Biochemist: How does a binder grip a site where greasy leucines and phenylalanines lie on loops, right beside strands of small, mostly polar residues? It has to cover the first without stranding the hydrogen-bonding groups of the second. That is the problem posed by this fibronectin type III domain protein from Archangiaceae.

The target sequence is: MDNLGPTVAITSPANGSSVFLSTAIQATAADNNAVTQVVFYDGATVIGTDTSAPYSLNWSTLFVSKGQHTLTARATDSAGNVTTSAPVVVTVH

The starting binder, a nanobody, is: QVQLVESGGGLVQAGGSLRLSCAASGSDLSLYDTGWYRQAPGKQRELVAAISSRGRLKYADSVKGRFTLSRDNAKNTVYLQMNSLKPEDTAVYYCNVPGPLPYWGQGTQVTVSS

Structural biologist: All the structures and binding effects here are computed predictions, not measurements. Numbering runs sequentially along each chain, with no antibody scheme.

At the start, the binder's Tyr37, Asn96, Pro98, Trp104 and Asp33 gather around the target's Phe20 and Leu21. Tyr37 hydrogen-bonds to the target backbone at Leu21 and His93, and Asp33 to the target's Ser60. The binder's CDR2 loop meets the target's Leu62 and Phe63.

Biochemist: The first trial puts histidine in place of Ser52, a CDR2 residue that grazes the target's Leu62. What is your verdict: tighter, looser, or the same binding?

Structural biologist: Looser, by prediction. No reliable binding arrangement emerges, so there are no new contacts to read. The ring may be awkward to accommodate as this particular design sits on the target. The starting design stays.

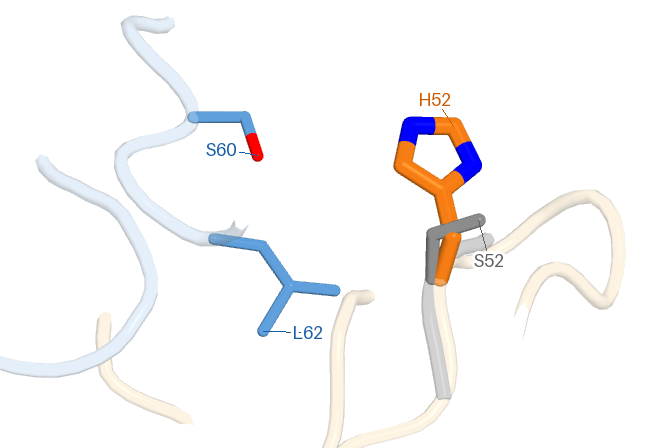
Histidine in place of Ser52, overlaid on the earlier pose near the target's Ser60 and Leu62, with the old side chain gray, the new one orange and target residues blue. In every panel, a dashed line is a polar contact in that particular model; the text goes by what most predictions agree on, which may be fewer bonds.

Biochemist: In CDR1, Gly35 only brushes the target's Leu21. Should I expect lysine in its place to leave binding intact, or change it?

Structural biologist: Expect a change, much for the worse, with no trustworthy placement of the binder. Glycine has no side chain, and I suspect a long one has nowhere to go so near the target's hydrophobic loops.

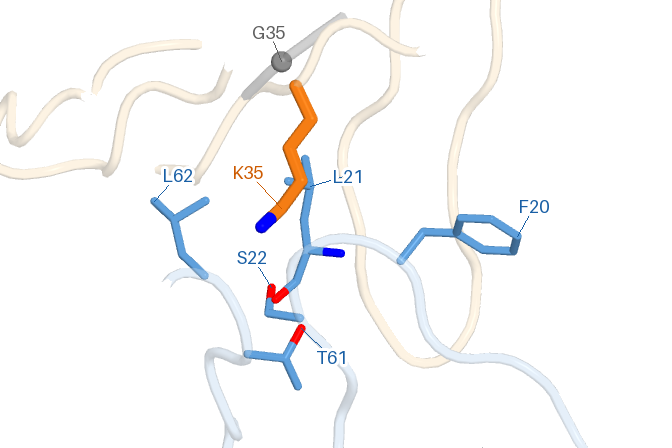
Lysine in place of Gly35, overlaid on the earlier pose, with the target's Phe20, Leu21, Ser22, Thr61 and Leu62.

Biochemist: Asn96, in CDR3, rests against the target's Leu21. Is valine in its place a help, a hindrance, or neither?

Structural biologist: A predicted help, and this becomes the best design so far. Valine itself touches Leu21 only lightly, but the binder shifts. Its Asp33 and Ala50 reach the target's Phe63, and Tyr37 reaches Leu62. Among the losses is Tyr37's hydrogen bond to the target's His93. A nonpolar group probably suits a leucine neighbour better than an amide does, though the shift clouds the explanation.

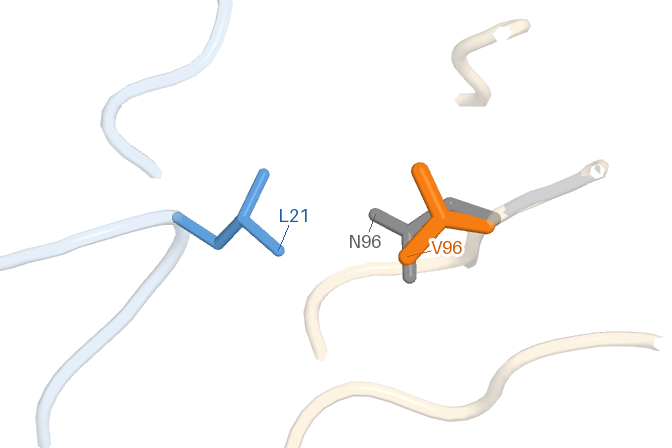
Valine in place of Asn96 beside the target's Leu21, with the old binder overlaid on the new pose.

Biochemist: I only have budget for variants that improve binding. Does asparagine in place of Asp33 qualify? That CDR1 aspartate now hydrogen-bonds to the target's Ser60 and lies against Leu62 and Phe63.

Structural biologist: It doesn't; predicted binding falls steeply, and the complex becomes uncertain. Asparagine is nearly the same size, but exchanges a charged oxygen acceptor for a neutral donor group. That suggests the carboxylate itself matters, perhaps as a partner for the serine hydroxyl.

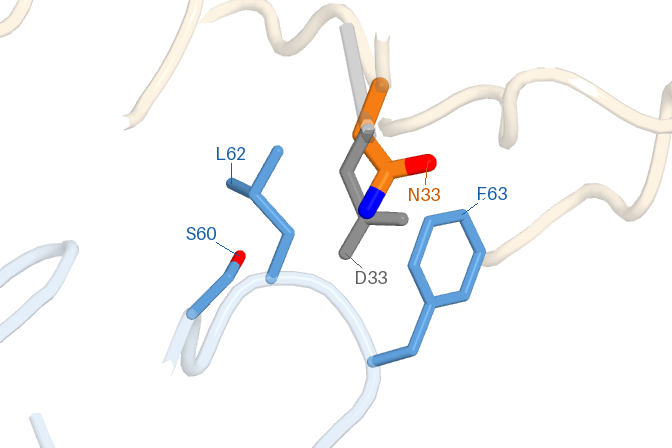
Asparagine in place of Asp33, with the target's Ser60, Leu62 and Phe63.

Biochemist: The binder's Ser52 now sits against the target's Phe63. With phenylalanine in its place, is binding tighter, looser, or the same?

Structural biologist: Far looser in the prediction, with no dependable pose. Pairing aromatic rings sounds attractive, but it requires room and a suitable angle, which this pose may not offer.

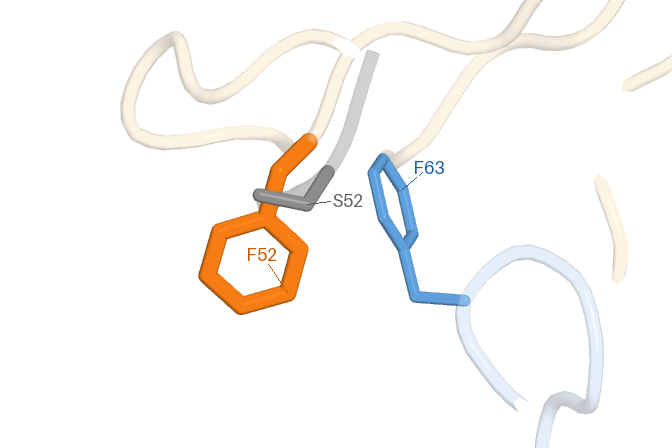
Phenylalanine in place of Ser52, with the target's Phe63.

Biochemist: Thr34, in CDR1, makes glancing contact with the target's Leu62. Would serine in its place leave binding intact, or change it?

Structural biologist: Leave it about intact, as modelled. Serine makes the same faint contact. The binder's Asp33 settles against the target's Ser60, while Tyr37 parts from Leu62. Threonine's methyl group seems to add little, but with no gain from removing it, threonine stays.

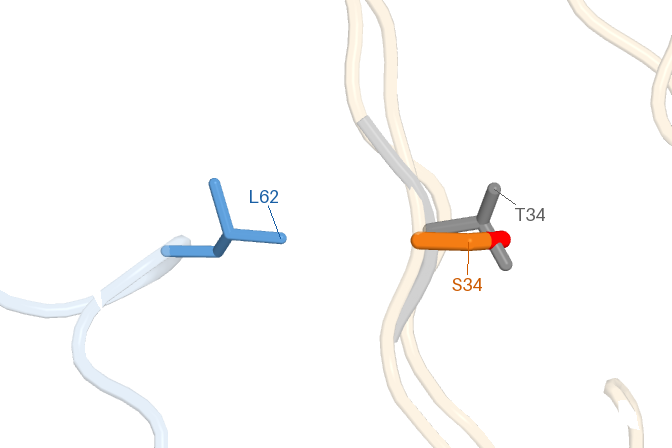
Serine in place of Thr34, with the target's Leu62.

Biochemist: The binder's Gly35 now just skims the target's Leu62. Would glutamine in its place help, hinder, or do neither?

Structural biologist: It is predicted to hinder badly, again leaving no credible pose. Glutamine is neutral, so lysine's charge is unlikely to be the whole story at this position. Both are long and polar, and lack of space is the simplest shared explanation.

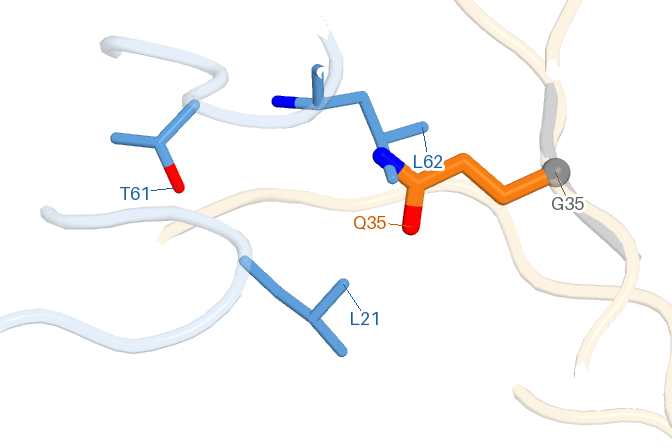
Glutamine in place of Gly35, overlaid on the earlier pose, with the target's Leu21, Thr61 and Leu62.

Biochemist: Pro98, in CDR3, presses on the target's Ser60 and Leu62. Does glycine in its place earn a share of my budget?

Structural biologist: It does; predicted binding goes up, and the change is kept alongside Val96. Glycine only skirts the target's Leu21 and Ser22, and the binder repositions. Its Tyr37 gives up packing against Leu21 and Leu62 and hydrogen-bonds to the backbone at Leu21 and His93. Asp33 leaves the target's Phe63 for Leu21. Removing the proline ring plausibly lets the binder settle where those bonds can form.

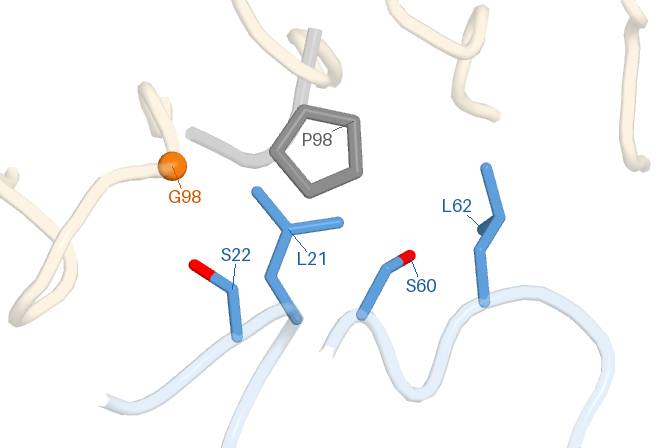
Glycine in place of Pro98, with the target's Leu21, Ser22, Ser60 and Leu62.

Biochemist: In this design, the binder's Ser52 lightly touches the target's Leu62 and Phe63. What is the verdict on histidine in its place here: tighter, looser, or the same?

Structural biologist: About the same, computationally, so serine stays. Histidine lies against Phe63 with no evident benefit. The same change was unfavorable in the starting design, so what this position tolerates apparently depends on the rest of the binder.

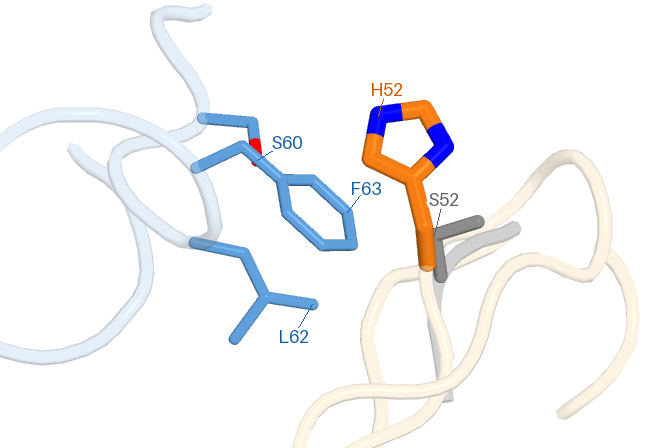
Histidine in place of Ser52, with the target's Ser60, Leu62 and Phe63.

Biochemist: Gly99, in CDR3, hydrogen-bonds through its backbone to the target's Ser22. Should valine in its place leave binding intact, or change it?

Structural biologist: Change it, for the better, the prediction says, and Val99 joins the best design so far. Valine hardly meets Ser22; the new contacts belong to its neighbour. The binder's Pro100 now bonds through its backbone to Ser22 and nestles against the target's Thr23 and Ala24, giving up a backbone bond with Ala24. A branched residue restricts the chain more than glycine does, which may hold the proline against that strand.

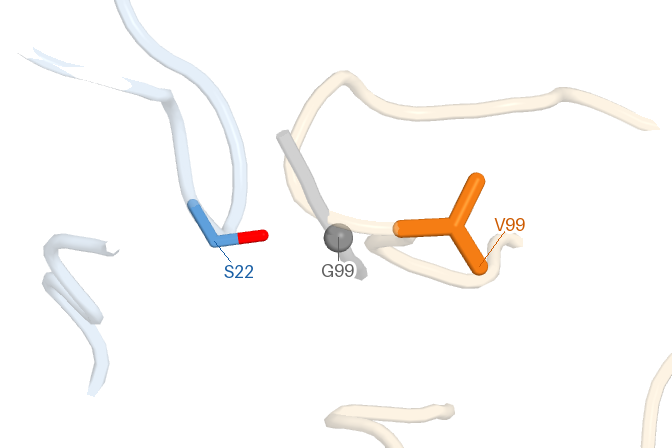
Valine in place of Gly99, with the target's Ser22.

Biochemist: The binder's Gly98 has only marginal contact with the target's Leu21 and Ser22. Is leucine in its place a help, a hindrance, or neither?

Structural biologist: A large predicted hindrance. Leucine does pack against the target's Leu21, Ser60 and Leu62, but the binder shifts and its Tyr37 loses the backbone bonds to Leu21 and His93. Proline also occupied the space by Ser60 and Leu62, and glycine beats both. I infer that bulk here props the binder out of its better position.

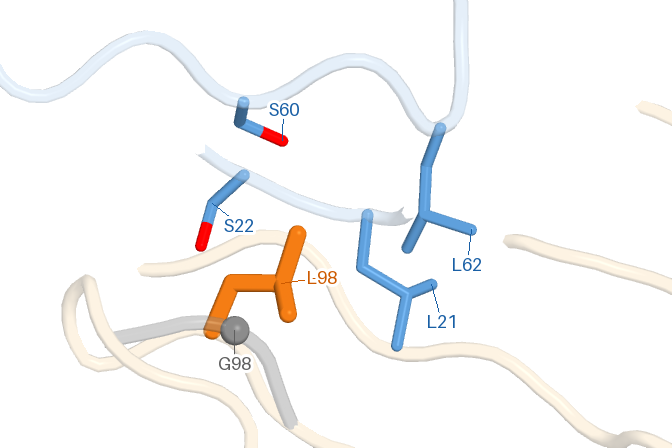
Leucine in place of Gly98, with the old binder overlaid on the new pose and the target's Leu21, Ser22, Ser60 and Leu62.

Biochemist: With Val99 present, the binder's Ser52 still grazes the target's Leu62 and Phe63. Does histidine in its place qualify for my budget?

Structural biologist: It doesn't; predicted binding is essentially flat. Histidine again leans on Phe63, while the binder's Lys58 loses its hydrogen bond to the backbone of the target's Leu62. The two might offset each other, although histidine brought no gain last time either.

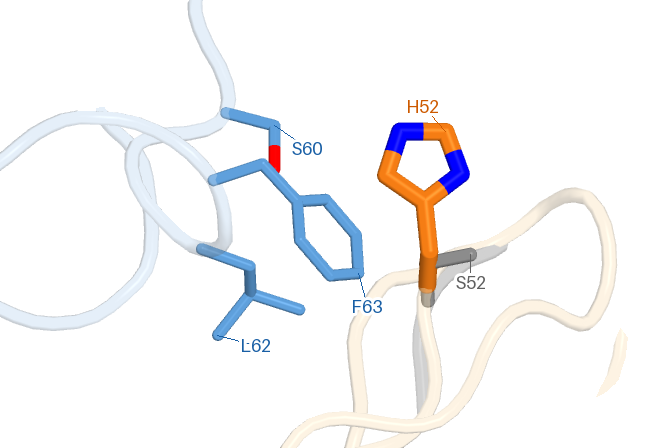
Histidine in place of Ser52 in the design carrying Val99, with the target's Ser60, Leu62 and Phe63.

Biochemist: Val97, in CDR3, scarcely reaches the target's Leu21. With phenylalanine in its place, tighter, looser, or the same?

Structural biologist: Looser, as computed. The larger ring touches Leu21 no more than valine does, and the contacts don't explain the decline.

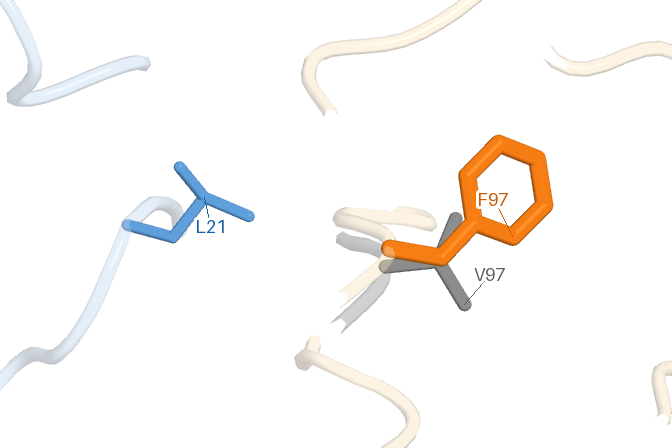
Phenylalanine in place of Val97, with the target's Leu21.

Biochemist: The binder's Pro100 makes backbone hydrogen bonds to the target's Ser22 and Thr23, and fits against Thr23, Ala24 and Asn58. Does leucine in its place leave binding intact, or change it?

Structural biologist: It is expected to change it for the worse. Leucine keeps the hydrogen bonds and the Asn58 contact, but no longer packs against Thr23 or Ala24. Elsewhere, the binder's Lys58 gains contact with the target's Leu62 as Asp33 loses it. Proline's compact, rigid ring probably matches this strand better than a flexible side chain.

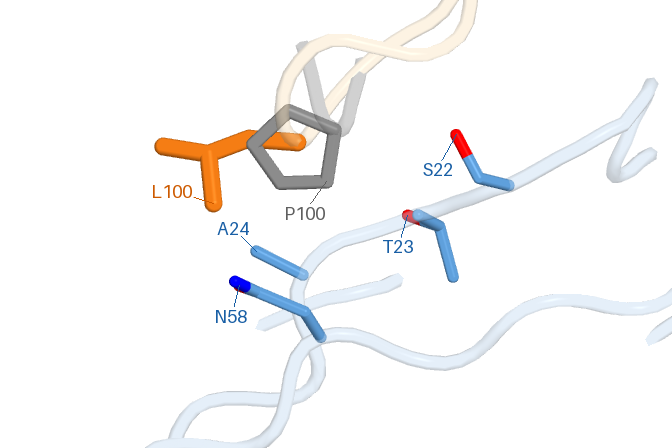
Leucine in place of Pro100, with the target's Ser22, Thr23, Ala24 and Asn58.

Biochemist: Ala50, in CDR2, lies against the target's Leu62. What about leucine in its place: help, hindrance, or neither?

Structural biologist: A severe hindrance, by prediction. Leucine reaches both Leu21 and Leu62 on the target, and the binder's Lys58 also meets Leu62. But the binder's Leu47 loses that contact, and Tyr37 loses its backbone bonds to the target's Leu21 and His93. As at position 98, the added bulk seems to act as a wedge.

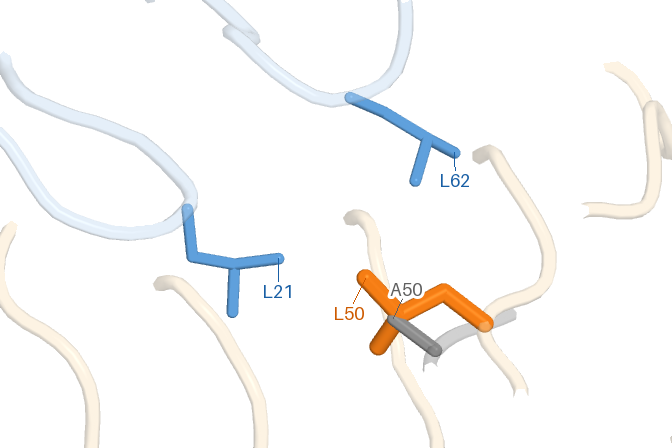
Leucine in place of Ala50, with the target's Leu21 and Leu62.

Biochemist: Leu101, in CDR3, rests on the target's Thr23. Would glycine in its place be worth paying for?

Structural biologist: It wouldn't; predicted binding goes down. Glycine keeps no lasting hold on the target. The binder's Val99 moves against the target's Ser22, Thr23 and Asn58, but Pro100 loses its Ser22 bond and Thr23 packing, and Leu47 leaves the target's Leu62. Leucine probably both covers Thr23 and steadies the loop.

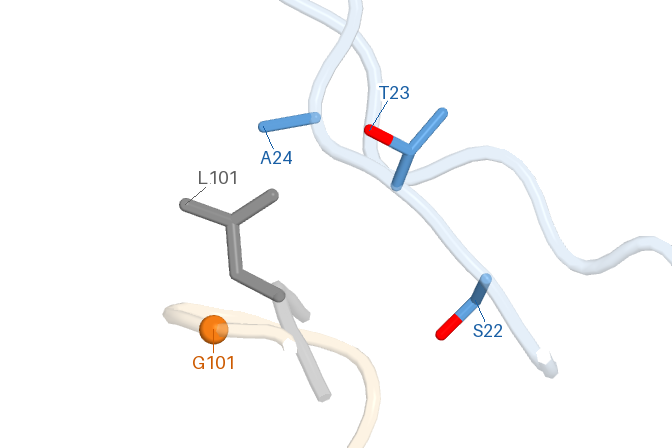
Glycine in place of Leu101, with the target's Ser22, Thr23 and Ala24.

Biochemist: Which design comes out best overall?

Structural biologist: The one with valine in place of Asn96, glycine in place of Pro98 and valine in place of Gly99, all in CDR3. It is predicted to bind far better than the start, with a confidently modelled interface.

Its sequence is: QVQLVESGGGLVQAGGSLRLSCAASGSDLSLYDTGWYRQAPGKQRELVAAISSRGRLKYADSVKGRFTLSRDNAKNTVYLQMNSLKPEDTAVYYCVVGVPLPYWGQGTQVTVSS

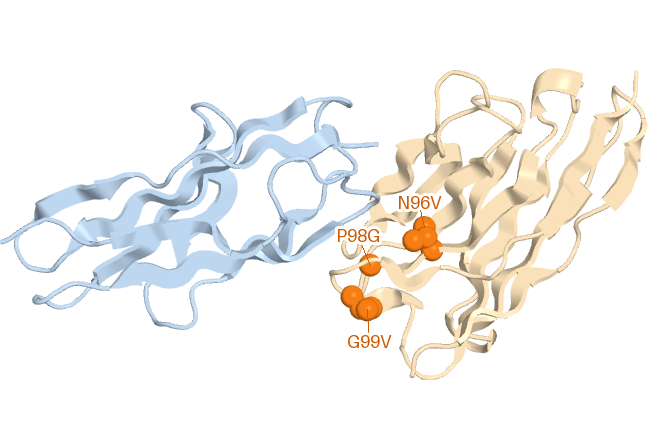
The whole final complex, with the target pale blue, the binder pale orange and the side chains that differ from the start as orange spheres.

Biochemist: So what does this target want from a binder?

Structural biologist: The predictions favor nonpolar cover for its two greasy loops, secured by hydrogen bonds. The target's Phe20 and Leu21 take the binder's Tyr37, Trp104 and Val96, with the tyrosine bonding to the target backbone at Leu21 and His93. The target's Leu62 and Phe63 take the binder's Leu47, Ala50, Arg56 and Lys58. For the target's Ser60, keep the carboxylate of the binder's Asp33, and along the strand from Ser22 to Ala24, keep the binder's Pro100 and Leu101, preceded by valine.

They also favor staying small where the surfaces meet: glycine at binder positions 35 and 98, and alanine at 50. Avoid long side chains there, and aromatic rings at 52 and 97, which are neutral at best. On this target, extra hydrophobic contact is predicted to be a poor trade when it disrupts the tyrosine's hydrogen bonds.